# Changes to a minibinder against bacterial ribosomal protein uS8

The target is the bacterial small ribosomal subunit protein uS8.

Target sequence: MAHTDPIADMLTRIRNGAQRKKTSISFPASKLKLDVVRLLKEHGFVSSYEITEQDKKHTVTISLAMDGKRPVINGLDRISKPGQRSYVAVDELKHYRKRNHLTIISTSSGVMSTFQAIQNKTGGELICTIW

Starting binder sequence: SRIERLLRLISRVLIKQAKDFSPREKRIIHYFLEEIYEEVTDKHPDFSNEELVEYFLESLRERFEKNGINRDDFLRELRRRLRELLKELN

Structure prediction before any mutation:
């Protein structure tokens, strides 16, 4: 039985919504989730997002970027999981680059793409990849 | 290296100035940034700072043209900002 993984839950909601061609998806907010969403927007997978509050609970709603009536996102995978964290040294980062993929890494300097991490010469924990 | 540092700086300027581009345009820009980084570091490690900026701007213009992106005012402003950056590195 898998342990609770809020990032995996978010990615599953996004994947299911994209497969059903939904234009928006909501989930509980967190710092790491918002960092991932910020990068998705910067890289053109999300068109916009907003945060709302009800009863001291924060919800983020993202609008998926669309190519016509079809979401741009083709897939998303969780890399690091509870019980199997994937830390990668800077010297190994280029082995995790995939053409036309956005791979997200959590570093001591913040959450960024693996390309940005290579440029900044910093390693970290691989979070997910989007294509 | 000097080339890698300059590429990092000019990439950040481009991303910041393109923050309101469409999702498709943003994807094109990020793919361009990865390709130009690899090309320059592999094939042009001895570019001067000025040669790199000119190569970057012309390559970006060509990528916009190839993809039907008409943003001449953006390219003009980007040139101005990158020229300003070069002055600060002296």
């Amino acid at each position: 039985m898998a342990h609770t993984d809020p990032i995996a839950d978010m990615l599953t909601r996004i994947r299911n919504g994209a497969q059903r061609k939904k234009t928006s998806i909501s989930f509980p907010a967190s710092k790491l989730k918002l960092d991932v969403v910020r990068l998705l927007k910067e890289h053109g997978f999300v068109s916009s997002y907003e945060i709302t509050e009800q009863d001291k609970k924060h919800t983020v709603t993202i609008s998926l970027a669309m190519d016509g009536k079809r979401p741009v996102i083709n897939g998303l995978d969780r890399i690091s999981k509870p019980g199997q964290r994937s830390y990668v040294a800077v010297d190994e980062l280029k082995h995790y680059r995939k053409r036309n993929h956005l791979t997200i890494i959590s570093t001591s300097s913040g959450v960024m793409s693996t390309f940005q991490a290579i440029q900044n010469k910093t390693g970290g924990e691989l979070i997910c990849t989007i294509w | 290296s000097r080339i890698e540092r300059l590429l990092r700086l000019i990439s950040r300027v481009l991303i910041k100035q393109a923050k309101d581009f469409s999702p498709r345009e943003k994807r094109i820009i990020h793919y361009f940034l990865e390709e130009i980084y690899e090309e320059v570091t592999d094939k042009h490690p001895d570019f001067s700072n000025e040669e790199l900026v000119e190569y970057f701007l012309e390559s970006l213009r060509e990528r916009f043209e190839k993809n039907g992106i008409n943003r001449d005012d953006f390219l003009r402003e980007l040139r101005r900002r990158l020229r300003e950056l070069l002055k600060e590195l002296n």

All structures and effects on binding described here come from computation, not from experiment.

## L7M, S11L and E34K

Binder L7 and S11, in helix 1, graze target Q119. E34, in helix 2, forms a salt bridge with target R97 and rests against target F115. Relative to the starting design, these changes are likely very detrimental to binding. The variant cannot be placed reliably on the target. Charge reversal beside target R97 may contribute, but no change is isolated.

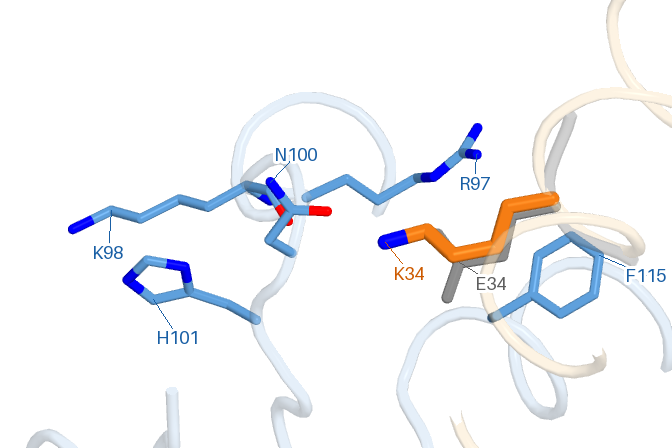
E34K overlaid on the earlier pose near target R97 and F115, with the old side chain gray, the new one orange and target residues blue. These views use one predicted model apiece and draw its polar contacts as dashes; a bond that most other predictions lack is treated as absent in the text.

## K26N, H30S and L33S

In binder helix 2, K26 lies near the like-charged target K41, and L33 brushes target F115. H30 contacts target E42 and H43, hydrogen bonding to the E42 backbone. With these changes, the modelled complex seems far more loosely bound. No dependable arrangement emerges, perhaps because the smaller side chains remove too much contact surface.

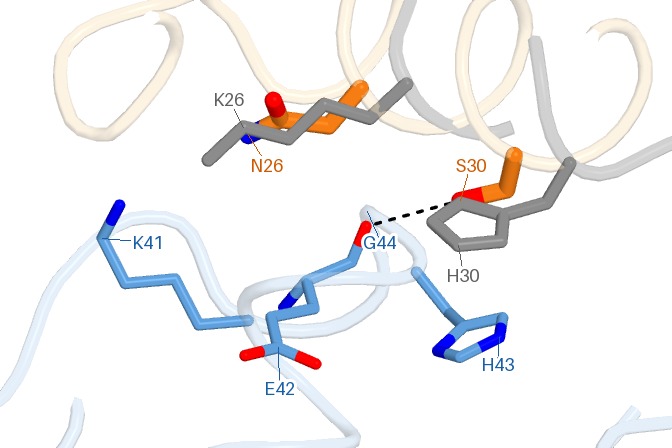
K26N and H30S beside target K41, E42 and H43.

## P23K and K26Q

Binder P23 nestles against target G44, S47 and A65, while K26 neighbours target K41. This form is predicted to grip the target far less tightly. Its position is unresolved. A long, charged lysine may fit poorly among the small residues around the proline.

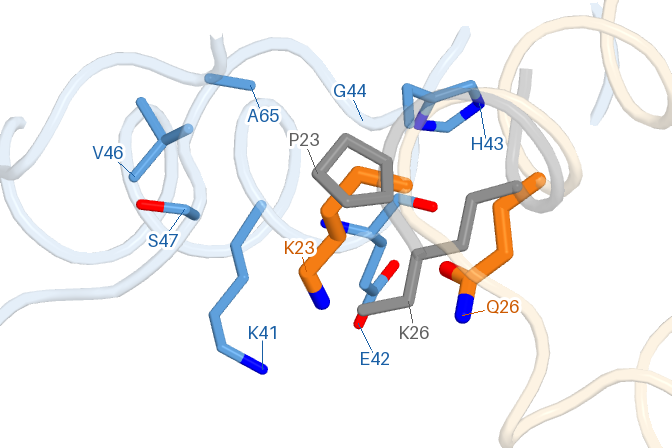
P23K and K26Q near target K41, G44, S47 and A65.

## E38D

Binder E38, in helix 2, has no lasting target contact. After the change, the predicted interface is plausibly more stable. D38 forms a salt bridge with target R97, suggesting that the shorter side chain positions the same charge better. E38D is carried forward.

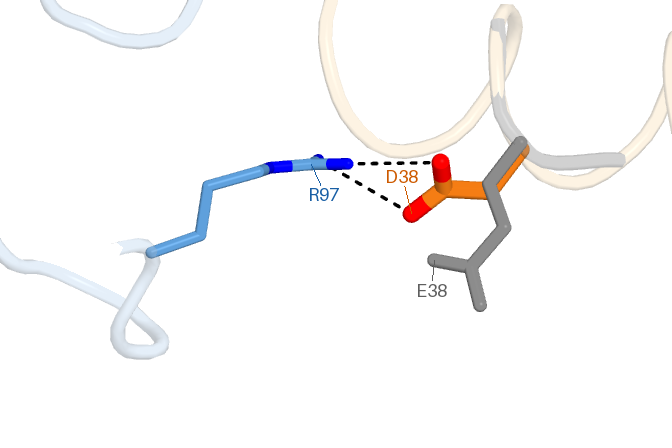
E38D beside target R97.

## R8A, R12K and I15V

In binder helix 1, R8 lies against target Q119, I15 meets target E42, and R12 has no steady partner. Predicted binding improves over the best design so far. A8 and V15 retain those contacts and K12 skims target N120, although binder H30 loses a hydrogen bond to target H43. The contacts do not explain the gain. All three changes are kept.

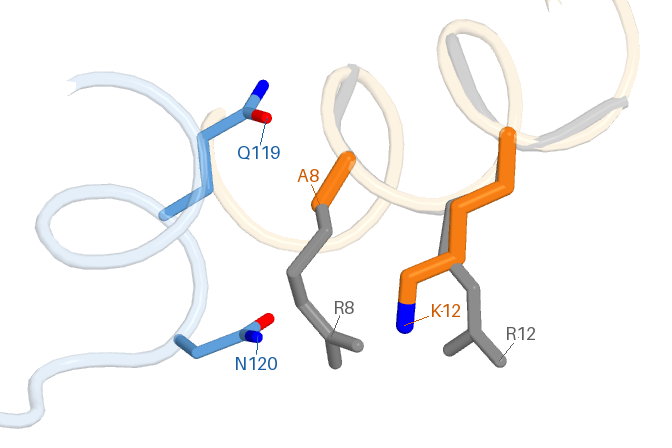
R8A and R12K near target Q119 and N120.

## L7K, L33F and E35R

Binder L7 and L33 lightly touch target Q119 and F115, respectively, and E35 now forms a salt bridge with target R99. These changes are likely very harmful to binding. The variant has no reliable placement. Added positive charge, particularly opposite target R99, is one possible cause.

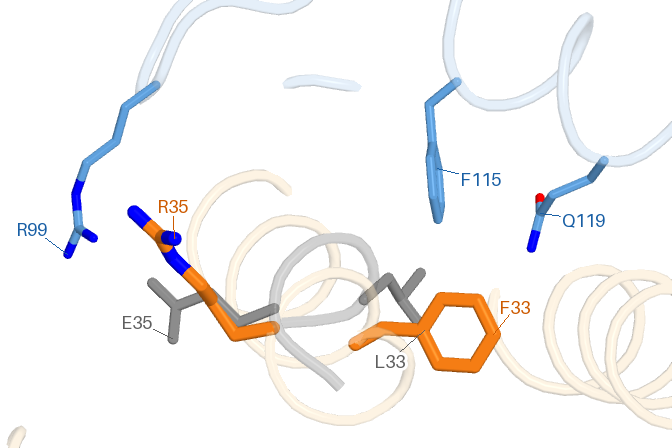
E35R and L33F overlaid on the earlier pose near target R99, F115 and Q119.

## R27Y and E35I

Binder R27 lies against target G44 and V72 and hydrogen bonds to the G44 backbone, while E35 pairs with target R99. The modelled complex seems more loosely bound with these changes. Y27 only grazes target H43 and N100, I35 only grazes target R99, and binder Y31 loses contact with target N100. Replacing two polar interactions with glancing contacts probably accounts for the decline.

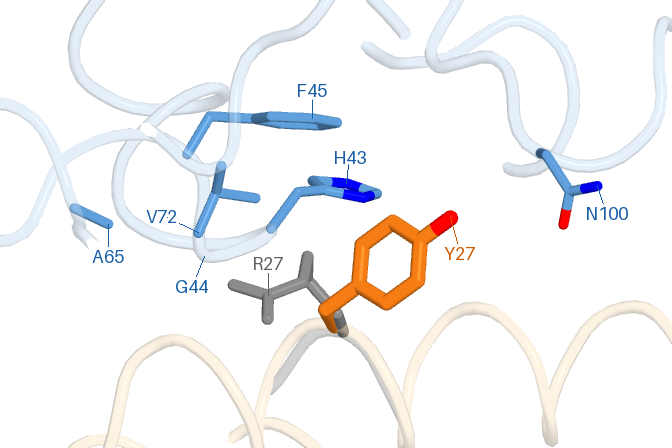
R27Y among target H43, G44, V72 and N100.

## S11T and Y31Q

Binder S11 makes slight contact with target Q119, and Y31 leans on target N100. This form is predicted to grip the target more tightly. T11 both rests against and hydrogen bonds to target Q119, while Q31 hydrogen bonds to target N100. Either better-matched polar side chain could be responsible. Both changes join the best design so far.

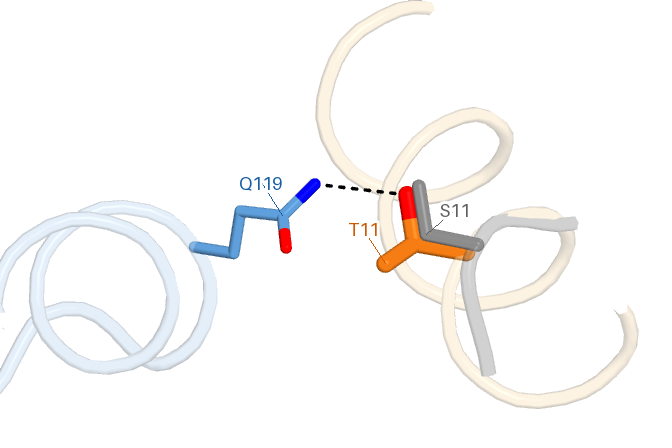
S11T beside target Q119.

## H30N, E34W and D38Q

Binder H30 engages target E42 and H43. E34 and D38 both form salt bridges with target R97, and E34 also meets target F115. The predicted interface after these changes is much less stable. N30 engages only target H43, W34 spreads over target R97, T114, F115 and I118, and Q38 hydrogen bonds to target R97. Binder L33 gains contact with target F115, while V15 leaves target E42. The added surface apparently cannot replace both salt bridges and the contacts with target E42.

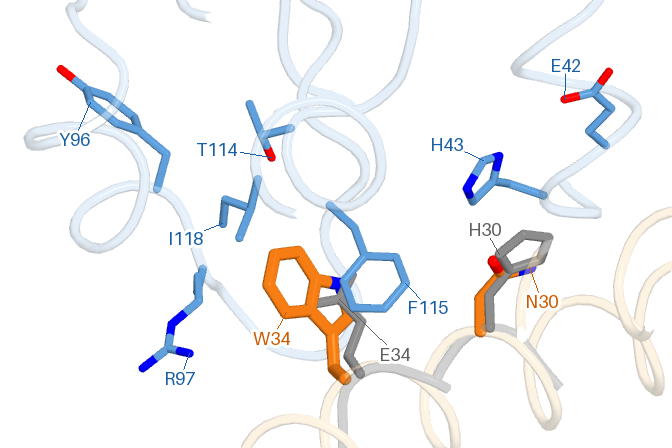
E34W and H30N near target E42, H43, R97 and F115.

## A8H and Y37Q

Binder A8 sits against target Q119, and Y37 covers target F115 and Q119. Predicted binding suffers greatly. Both new residues hydrogen bond to target Q119, and H8 also bonds to target N120. However, binder T11 no longer rests on target Q119, and binder R27 switches its backbone partner from target G44 to H43. Losing the aromatic ring or crowding position 8 may outweigh the new bonds.

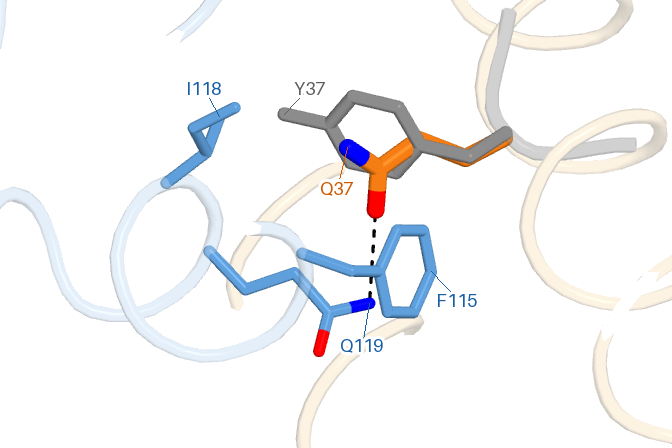
Y37Q beside target F115, I118 and Q119.

## L7M

Binder L7 only skims target Q119. Relative to the best design so far, L7M is likely neutral for binding. M7 makes the same marginal contact, as might be expected of a similar hydrophobic residue at the interface edge. L7 is retained.

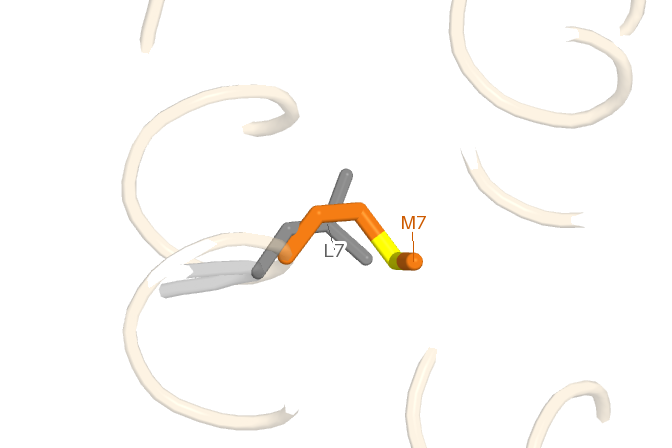
L7M, with no target residue close enough to be drawn.

## A8L, P23Y and D38T

Binder A8 contacts target Q119, P23 fits against target G44, S47 and A65, and D38 pairs with target R97. With these changes, the modelled complex seems far more loosely bound. L8 keeps its contact, Y23 exchanges target S47 for V72, and T38 hardly reaches target R97. Binder T11 and R27 also lose interactions. The missing salt bridge and added bulk are both plausible causes.

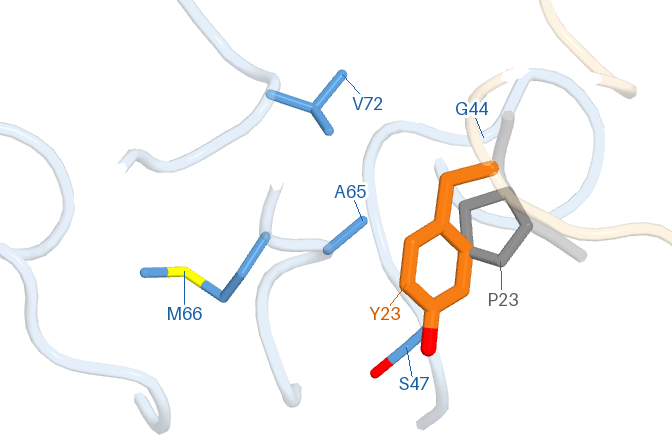
P23Y among target G44, S47, A65 and V72.

## R27H and E35I

Binder R27 engages target G44 and V72, while E35 now only brushes target R99. This form is predicted to grip the target far less tightly. H27 just grazes target H43 and I35 has no steady contact, although binder H30 regains its hydrogen bond to target H43. Since E35 was making little contact, the loss of arginine's reach is the likelier cause.

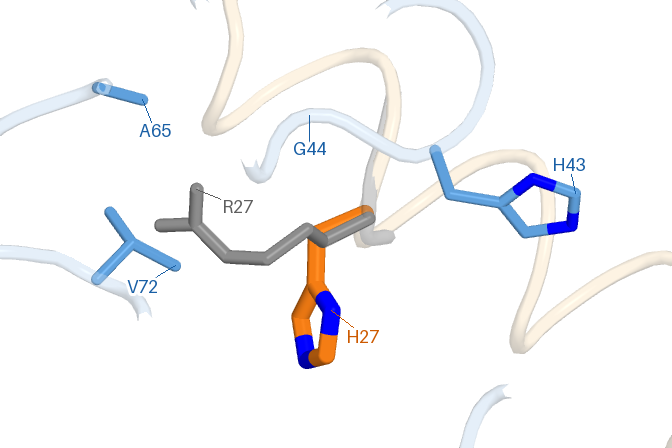
R27H near target H43, G44 and V72.

## E4H, T11L and E34W

Binder E4 and E34 form salt bridges with target K121 and R97, respectively, and T11 hydrogen bonds to target Q119. The predicted interface after these changes is plausibly less stable. H4 meets target I118, L11 meets target F115 and Q116, and W34 again covers target R97, T114, F115 and I118. As before, more surface contact does not appear to compensate for lost charge pairs.

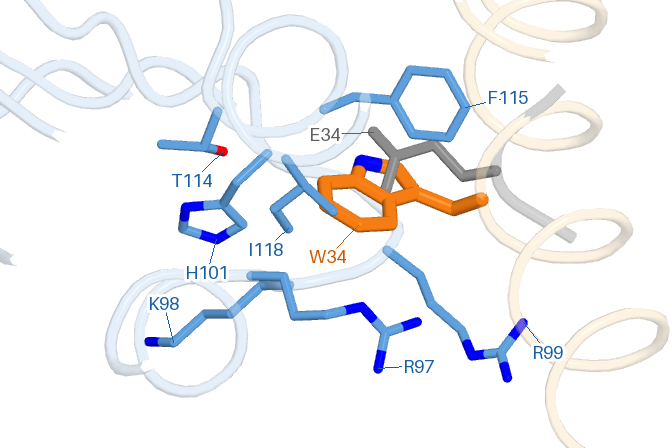
E34W among target R97, T114, F115 and I118.

## V15N and Q31Y

Binder V15 rests on target E42, and Q31 hydrogen bonds to target N100. Predicted binding suffers. N15 has no steady partner, and Y31 contacts and hydrogen bonds to target R99 instead. Binder H30 loses its packing against target E42, and binder R27 its bond to target G44. A looser hold around target E42 may explain part of the decline.

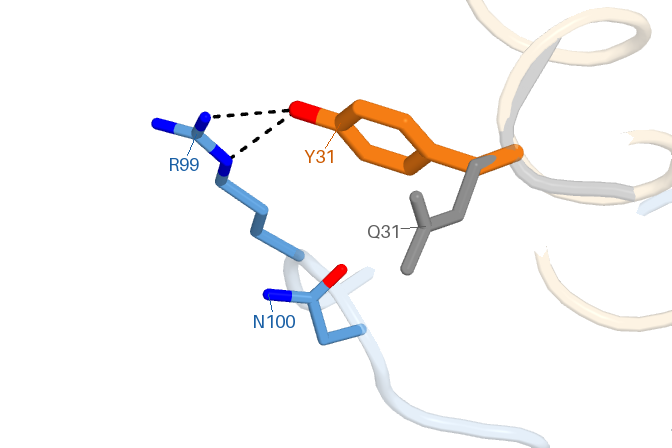
Q31Y near target R99 and N100.

## K12Y, R27E and E35P

Binder K12 and E35 lightly touch target N120 and R99, respectively, while R27 holds target G44 and V72. These changes are likely very detrimental to binding. No trustworthy complex is obtained. Glutamate cannot donate arginine's hydrogen bond, and proline may distort helix 2.

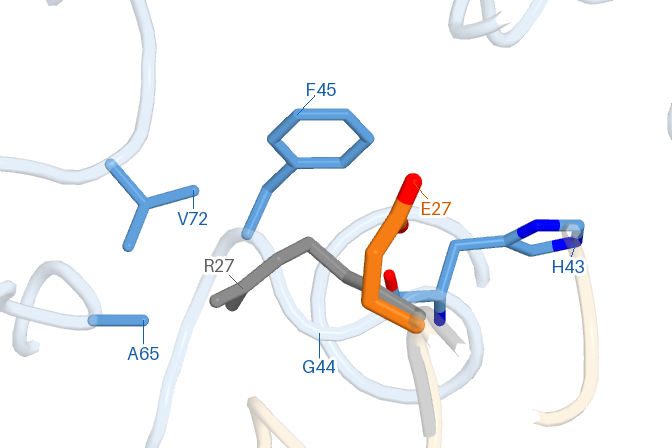
R27E overlaid on the earlier pose near target G44 and V72.

## T11S and E34K

Binder T11 contacts and hydrogen bonds to target Q119, and E34 engages target R97 and F115. The modelled complex seems more loosely bound with these changes. S11 keeps only the hydrogen bond. K34 contacts target R99 and F115 and bonds to the backbone of target K98, R99 and H101. Lysine can therefore be accommodated, but the lost salt bridge or the missing threonine methyl probably costs more than these bonds return.

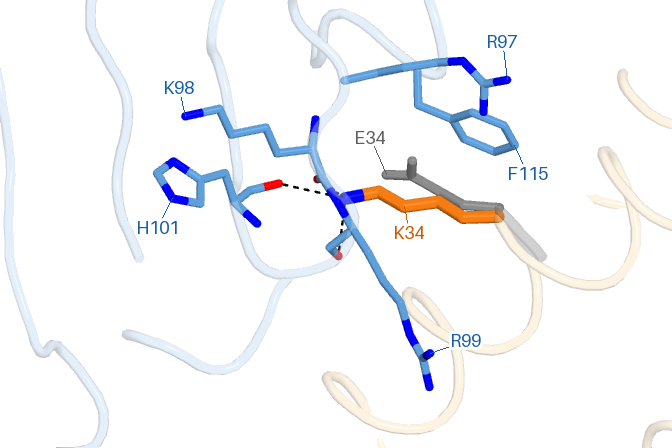
E34K near target R97, K98, R99, H101 and F115.

## T11V

Binder T11 lies against target Q119 and hydrogen bonds to it. The T11V form is predicted to grip the target about as tightly. V11 contacts target F115 instead, and binder R27 moves its backbone hydrogen bond from target G44 to H43. Neither original bond seems essential, and a small branched side chain may be what position 11 needs. T11 is retained.

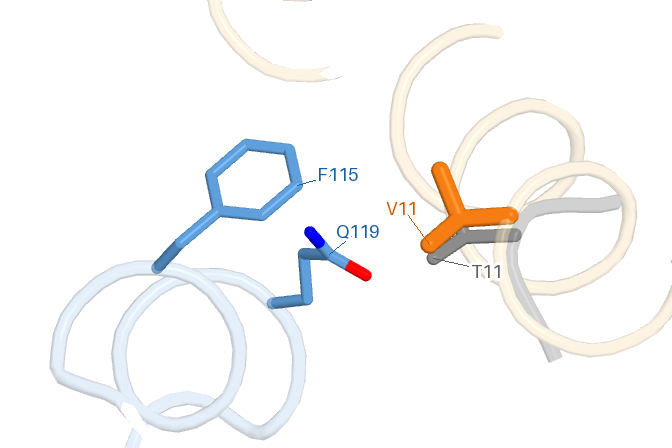
T11V near target F115 and Q119.

## K26W and Q31T

Binder K26 now hydrogen bonds to the backbone of target K41 despite their like charges, and Q31 bonds to target N100. The predicted interface after these changes is plausibly less stable. W26 lies against target E42 and H43, while T31 scarcely reaches target N100. Binder V15 and H30 lose their packing against target E42, suggesting that tryptophan displaces them.

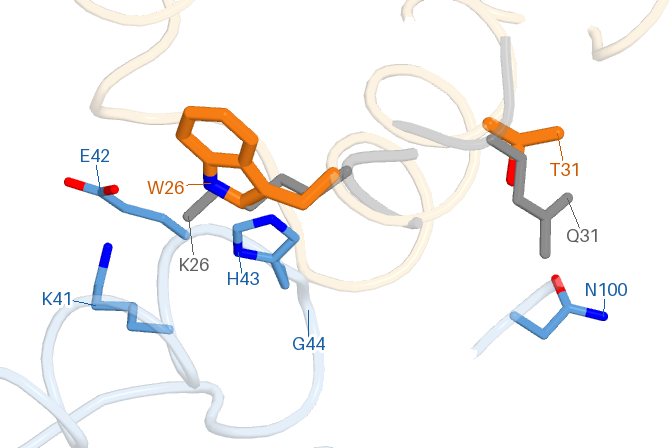
K26W and Q31T near target K41, E42, H43 and N100.

## Final design and what the target favors

The best design overall carries R8A, S11T, R12K, I15V, Y31Q and E38D. It is predicted to bind far better than the starting design, with a confidently modelled interface.

Final sequence: SRIERLLALITKVLVKQAKDFSPREKRIIHQFLEEIYDEVTDKHPDFSNEELVEYFLESLRERFEKNGINRDDFLRELRRRLRELLKELN

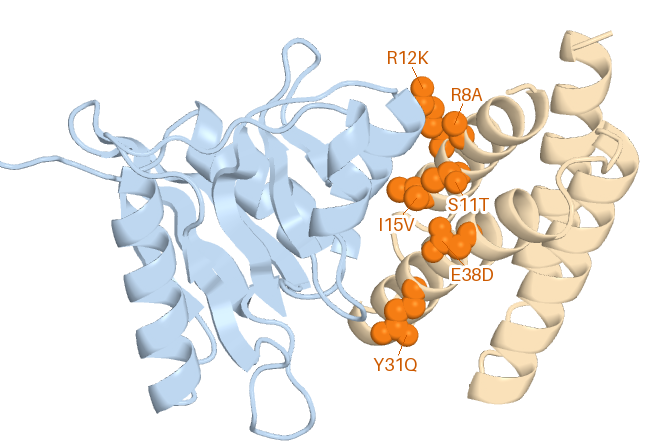
The final complex, with the target pale blue, the binder pale orange and side chains that differ from the start as orange spheres.

The predictions favor an interface carried mainly by binder helix 2, with acidic E34 and D38 facing target R97. They also favor compact P23 against target G44, S47 and A65, long R27 at target G44 and V72, and H30 at target E42 and H43. Binder Q31 supplies an amide for target N100, and aromatic Y37 covers target F115 and Q119.

In helix 1, the favored pattern is acidic E4 opposite target K121, small A8 and branched T11 or V11 near target Q119 and F115, and V15 against target E42. Position 7 accepts leucine or methionine.

The predictions disfavor trading salt bridges for bulk, replacing R27, and enlarging binder positions 23 or 26. Most of these preferences are inferred from combined changes, since only E38D, L7M and T11V are tested alone.